Side-chain substitutions in a minibinder against a VapC45 PIN-like domain protein

The binding site on this VapC45 PIN-like domain-containing protein from Acidobacteriota poses a mixed chemical problem. Basic side chains, small hydroxyl-bearing residues and hydrophobic groups lie across its helices, strands and loops, and a 64-residue binder must meet them with two helices. All structures and binding outcomes here are computed predictions, not measurements.

Target sequence: MKQPEPLTFFLDRSLGKQTVAGALRNAGVLAEVHDDHFAPDAKDQEWLPEVGKRRWIVLTKDRRFHNRLLEITAIARSNVRVFKLTASGIQGQEMASIFVHAIRKISRVAIGNPAPFIATVTRSGAVSVVLSAAKLKRYKLG

Starting binder: GLKGLSPGELKAALKELRRVEKKYAKLFDKVEAANDNGDISDAEFKRQTRDVADKFLVPIDPFA

Structure prediction before any mutation:
């Protein structure tokens, strides 16, 4: 009898090394941290393909829009599911609280929507897909 | 697509792409800040961010 594969969440450098990962692990969630797997200066285009091969789900708080097309293309080509926290001005414990509160919704979205996609997580923990796999299709080739 | 462009056409297309990215980045920032400040609901945030995303992707393919 097959059992569902557990989801693994990958925390990029914007979420730090300890507080968010610790809180997710205490809630029974598999969490991996960027610096355990990649050099601190690894670019998104370097680590995203590896994360995609492992089918890990990216959590991030990067709200800057620099190089958005390059980021979108790398996510699409790497077949990655990304959840971006949109809350600003928060400390690690507040970030951890938001992700732990939202993790069931995040998991349902990750299971219920095909990769790749980019979704948002708000301060209140609302989760929605902004760029679906259908919308990202044009960026997977070329 | 981008294949078949001369070097001059490619340079112009990339410049226009960067201009459009900057414009839509500002629109995303505005909507995200409004939600984070409590000025718009999560439901309105979902609607507005999807609208911005739809407009952002349409203008970046000048040769399709």
């Amino acid at each position: 009898m097959k059992q569902p594969e557990p989801l693994t969440f990958f925390l990029d450098r914007s979420l730090g090394k300890q507080t968010v990962a610790g809180a997710l692990r205490n809630a029974g969630v598999l969490a991996e941290v960027h610096d355990d797997h990649f050099a601190p200066d690894a670019k998104d285009q370097e680590w995203l393909p590896e994360v995609g091969k492992r089918r890990w789900i990216v959590l991030t708080k990067d709200r800057r829009f620099h190089n958005r097309l390059l980021e979108i293309t790398a996510i699409a080509r790497s077949n990655v599911r990304v959840f971006k926290l949109t809350a600003s001005g928060i400390q690690g414990q507040e970030m951890a609280s938001i992700f732990v509160h939202a993790i069931r919704k995040i998991s349902r979205v990750a299971i219920g929507n095909p990769a790749p996609f980019i979704a948002t997580v708000t301060r209140s923990g609302a989760v929605s897909v902004v760029l679906s796999a259908a919308k990202l299709k044009r960026y997977k080739l070329g | 697509g981008l294949k078949g462009l001369s070097p001059g056409e490619l340079k112009a297309a990339l410049k226009e792409l960067r201009r459009v990215e900057k414009k839509y980045a500002k629109l995303f920032d505005k909507v995200e800040a409004a939600n984070d400040n409590g000025d718009i609901s999560d439901a309105e945030f979902k609607r507005q961010t999807r609208d911005v995303a739809d407009k952002f992707l349409v203008p970046i393919d000048p040769f399709a």

Each candidate is made from, and compared with, the best design so far. Substitutions always refer to the binder.

(1) E21S+I60L alters a residue in each binder helix. Both rest against target L69, and E21 also hydrogen-bonds to its backbone. For this binder, the pair is predicted to hinder binding severely. No reliable complex emerges. Serine may be too short to reach the target loop, but the two effects cannot be separated.

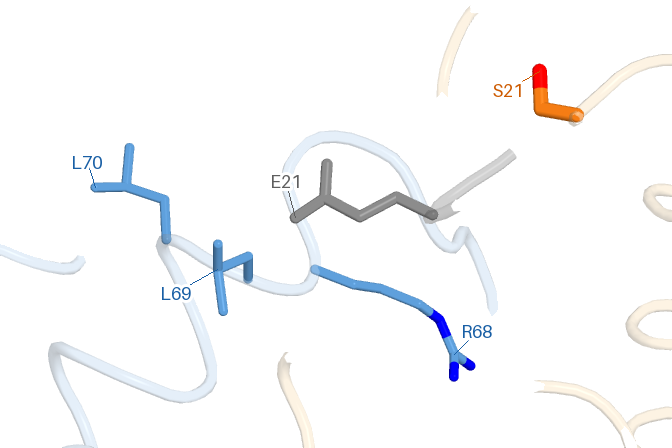
E21S overlaid on the earlier pose near target R68, L69 and L70, with the old side chain gray, the new one orange and target residues blue. In every panel, a dashed line is a polar contact in that particular model; only those that persist from model to model count as bonds in the text.

(2) D36N+F45H replaces an aspartate that contacts target A87, hydrogen-bonds to S88 and pairs with R123, and a phenylalanine lying on target T120 and T122. Versus the best design so far, this variant is predicted to be much the weaker binder. Its placement is uncertain. Losing the charge, making the ring more polar, or both could be responsible.

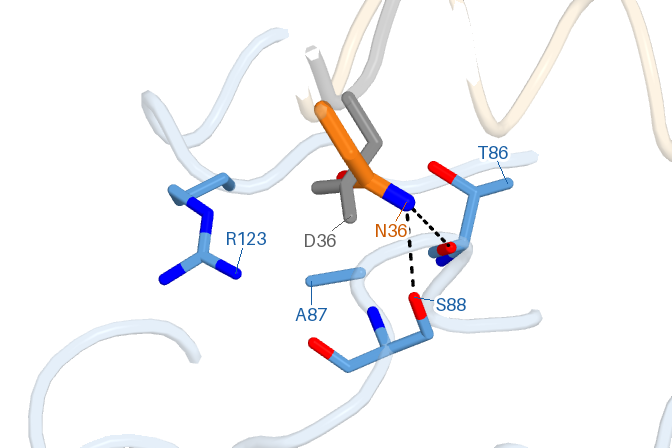
D36N beside target A87, S88 and R123.

(3) D29F+A53M enlarges a first-helix residue that grazes target R63 and a second-helix residue that sits against target L131. With both installed, the binder is expected to prove far inferior. No dependable pose is found, and crowding by either larger side chain is one possible cause.

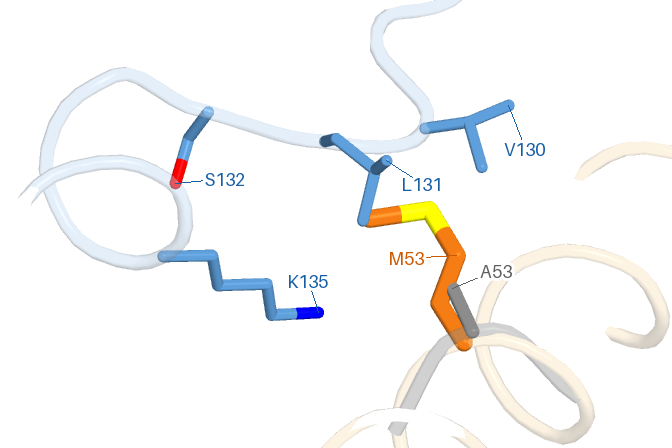
A53M overlaid on the earlier pose near target V130, L131 and K135.

(4) E32R reverses the charge of a first-helix residue that lies against target T86. The substitution greatly hinders predicted binding. The complex is poorly defined, but repulsion is plausible, since target R63 and R68 are nearby.

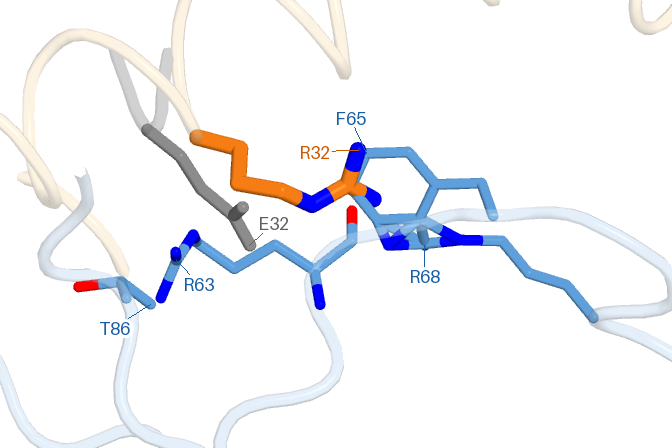
E32R overlaid on the earlier pose among target R63, R68 and T86.

(5) A12K+R50Q changes a first-helix alanine with no persistent target contact and a second-helix arginine that hydrogen-bonds to the backbone of target V129. The variant is modelled as the stronger binder and is carried forward. K12 stays out of the interface, while Q50 hydrogen-bonds to target K135 and the backbones of V129 and V130. Binder A53 loses its packing against target L131. A neutral amide may suit this strand better than a positive charge near K135, although neither substitution is tested alone.

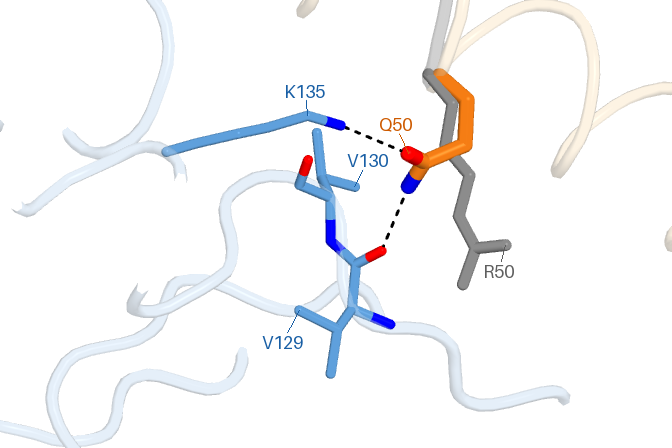
R50Q with target V129, V130 and K135.

(6) D42T replaces a second-helix aspartate that hydrogen-bonds to target S124 and touches A126. With threonine installed, the binder is expected to be far inferior. It has no convincing placement. The branched, neutral side chain may be a poor substitute for a carboxylate as partner to the target hydroxyl.

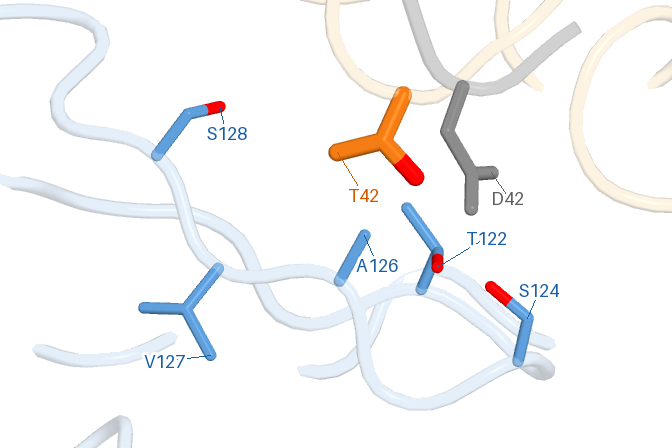
D42T overlaid on the earlier pose near target T122, S124 and A126.

(7) E21Q+I60L changes the glutamate lying against target R68 and bonded to the L69 backbone, along with an isoleucine that skims target L69 and Y139. For this binder, the pair is predicted to hinder binding greatly. The pose shifts: L60 settles against Y139, Q21 only brushes L69, and binder Q50 loses its bond to the target V130 backbone. A looser hold on the loop may let the binder slip, though either substitution could drive the movement.

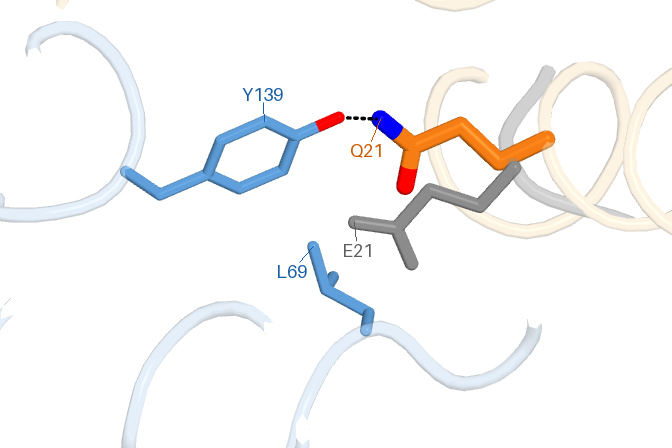
E21Q with target L69 and Y139, the old binder overlaid on the new pose.

(8) D29Q+D36Y removes two first-helix acids, which form salt bridges with target R63 and R123, respectively. D36 also touches target A87 and bonds to the S88 backbone. The variant is computed to be much the weaker binder. Its pose is unresolved. Loss of charge pairing is a likely cause, perhaps compounded by the bulk of tyrosine.

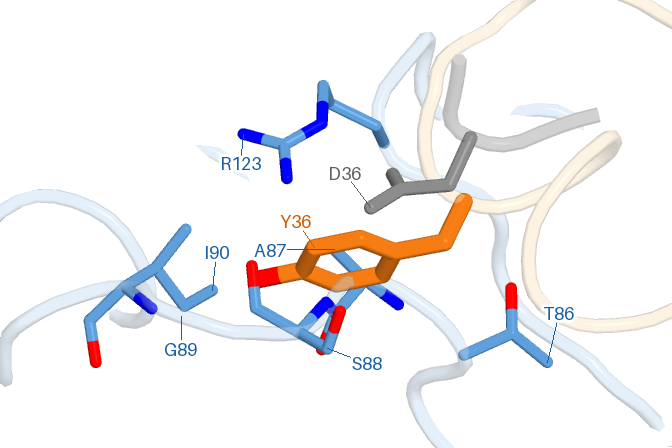
D36Y overlaid on the earlier pose near target A87, S88 and R123.

(9) T49N changes a second-helix threonine in marginal contact with target V130. With asparagine installed, the binder is expected to prove superior, and the substitution is kept. N49 itself only grazes target T120 and V130. Elsewhere, binder D42 gains a hydrogen bond to target T122, and binder Q50 and P62 pack against target V130 and G142, respectively. Binder E32 loses a bond to target H66, and binder F56 leaves target I72. The benefit may come from a small resettling of the helix, since the contacts of N49 do not explain it.

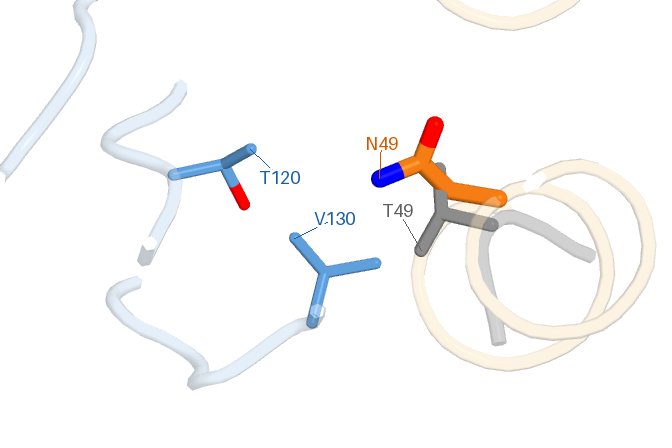
T49N beside target T120 and V130.

(10) L57N replaces a second-helix leucine nestled among target L131, K135 and Y139, its backbone hydrogen-bonded to Y139. The substitution is predicted to hinder binding severely. No trustworthy complex results. A polar amide probably cannot replace leucine against this largely nonpolar patch.

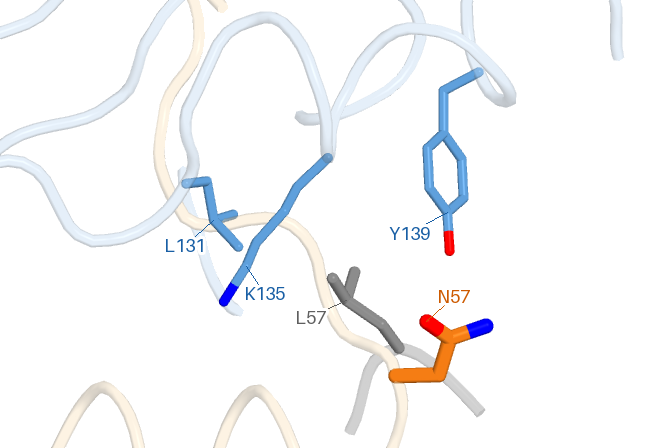
L57N overlaid on the earlier pose among target L131, K135 and Y139.

(11) E21Q, now alone, neutralizes the glutamate that contacts target R68 and bonds to the L69 backbone. Versus the best design so far, the variant is predicted to be the weaker binder. Q21 lies against L69 without the hydrogen bond, and binder I60 and P62 lose their packing against target L69 and G142, respectively. In this background, a carboxylate seems to hold the loop better than an amide.

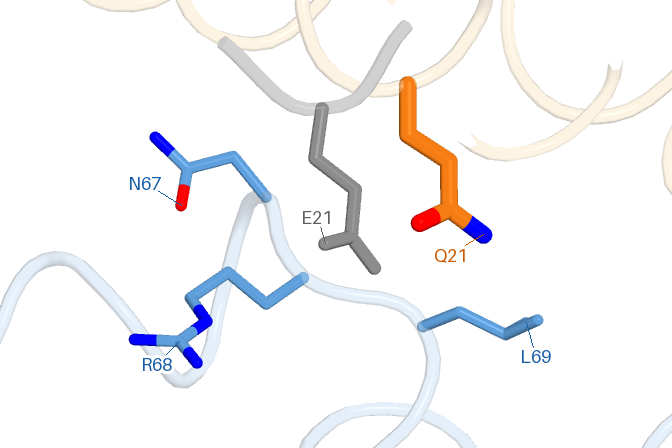
E21Q with target N67, R68 and L69.

(12) A53L+D54L replaces an alanine that brushes target V130 and L131 and an aspartate paired with target K135. With both leucines installed, the binder is expected to be far inferior. Its position is ill defined. The lost salt bridge may matter, as may bulk at position 53, a feature shared with candidate 3.

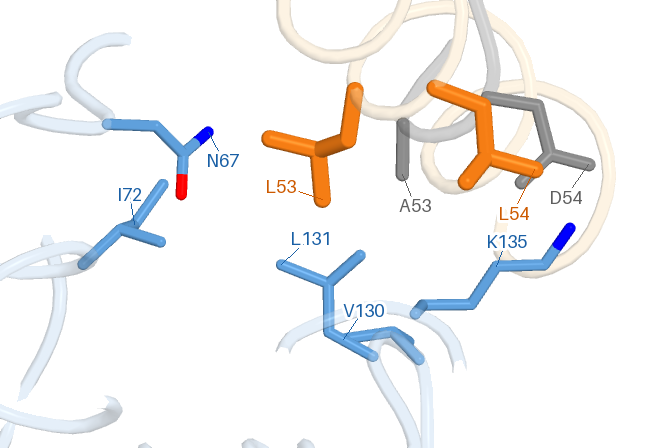
A53L+D54L near target V130, L131 and K135.

(13) D42F puts an aromatic ring in place of the aspartate that bonds to target T122 and S124 and touches A126. For this binder, the change greatly hinders modelled binding. No clear pose remains. Together with D42T, this suggests that the two target hydroxyls favor a compact, charged hydrogen-bond acceptor.

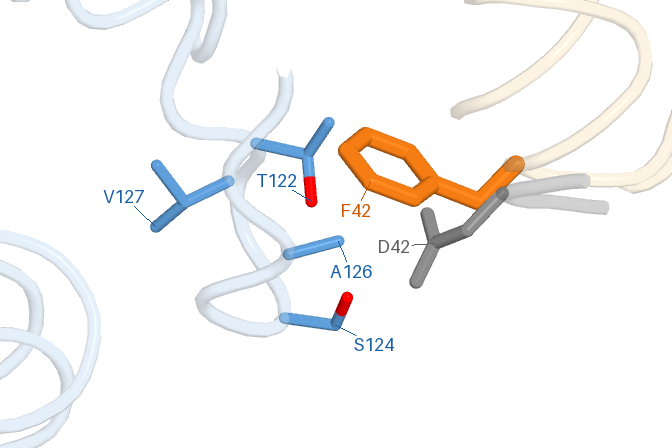
D42F overlaid on the earlier pose near target T122, S124 and A126.

(14) N49I+Q50L makes two adjacent amide positions hydrophobic. N49 lightly touches target T120 and V130, while Q50 rests on V130 and bonds to its backbone. The variant is predicted to be by far the weaker binder. It cannot be placed reliably. Neither new side chain can hydrogen-bond to the target strand, which may explain the loss.

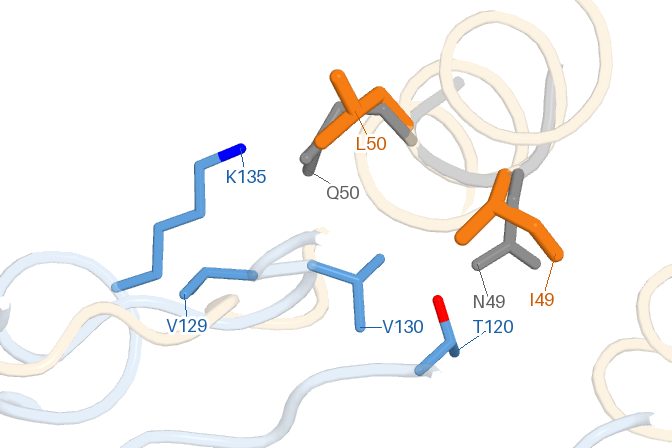
N49I+Q50L overlaid on the earlier pose near target T120, V129 and V130.

(15) P59A replaces a second-helix proline that has no lasting target contact. With alanine installed, the binder is expected to prove superior, and it becomes the best design so far. A59 likewise makes no steady contact, but binder F56 regains target I72 and binder A64 meets target Y139. Binder L57 loses its backbone bond to Y139, and binder D61 and P62 lose packing against target R138 and Y139, respectively. Removing proline may allow a more regular helix that seats the binder's C-terminal end differently.

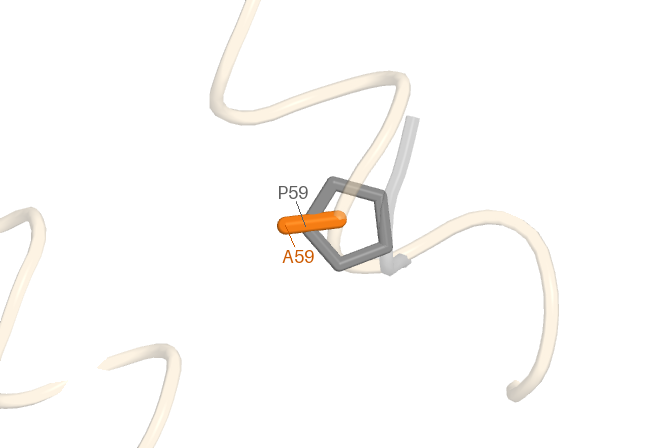
P59A, with no target residue close enough to be drawn.

(16) E21Q+A64R changes the glutamate at target R68 and the L69 backbone, together with the terminal alanine resting on target Y139. The pair is predicted to be roughly binding-neutral and is not kept. Here Q21 retains both loop contacts, so the hydrogen bond may matter more than the charge. R64 lies against target Y139 and R138, bringing two positive charges close. Gains and costs may cancel, but neither substitution is isolated in this background.

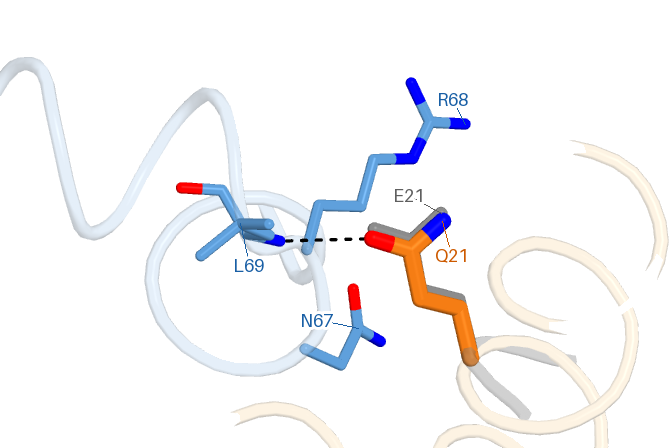
E21Q beside target N67, R68 and L69.

(17) F56Y adds a hydroxyl to the second-helix ring that lies against target N67 and I72. The variant is modelled as an about equally good binder, and F56 is retained. Y56 keeps the packing and adds hydrogen bonds to the backbones of target N67 and R68. These bonds may only repay the cost of stripping water from the polar groups.

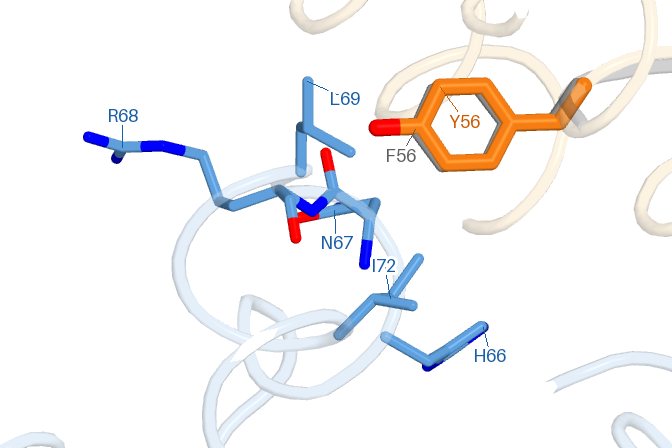
F56Y with target N67, R68 and I72.

The best design overall is candidate 15, which carries A12K+T49N+R50Q+P59A and is predicted to bind far better than the starting binder, with a well-defined modelled interface.

Final binder: GLKGLSPGELKKALKELRRVEKKYAKLFDKVEAANDNGDISDAEFKRQNQDVADKFLVAIDPFA

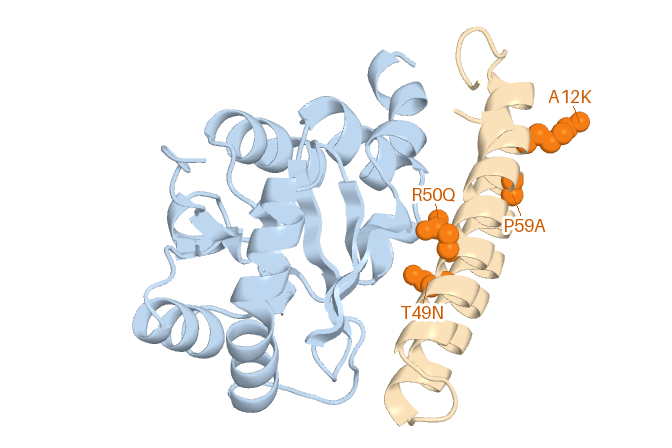
The final complex, with the target pale blue, the binder pale orange and side chains that differ from the start as orange spheres.

Against this target, the predictions favor acidic binder residues opposite the basic groups: D29 at target R63, E32 at R63 and K84, D36 at R123, D54 at K135, and D61 at R138. They also favor well-placed hydrogen bonds, with binder D42 meeting the hydroxyls of target T122 and S124, and binder E21 and Q50 meeting the target backbone at L69 and V130. Glutamate holds the L69 bond more consistently than glutamine.

Nonpolar packing in the models comes from binder L57 at target L131 and Y139, supported by binder L17, F28, F45, I60 and an aromatic residue at 56, where phenylalanine and tyrosine serve about equally. Asparagine at 49 and alanine at 59 are favored despite little or no direct contact. The predictions disfavor a positive charge at binder position 32, threonine or phenylalanine at 42, and asparagine at 57. On the less direct evidence of paired substitutions, they also disfavor bulk at 53 and trading the interface acids and amides for hydrophobic side chains.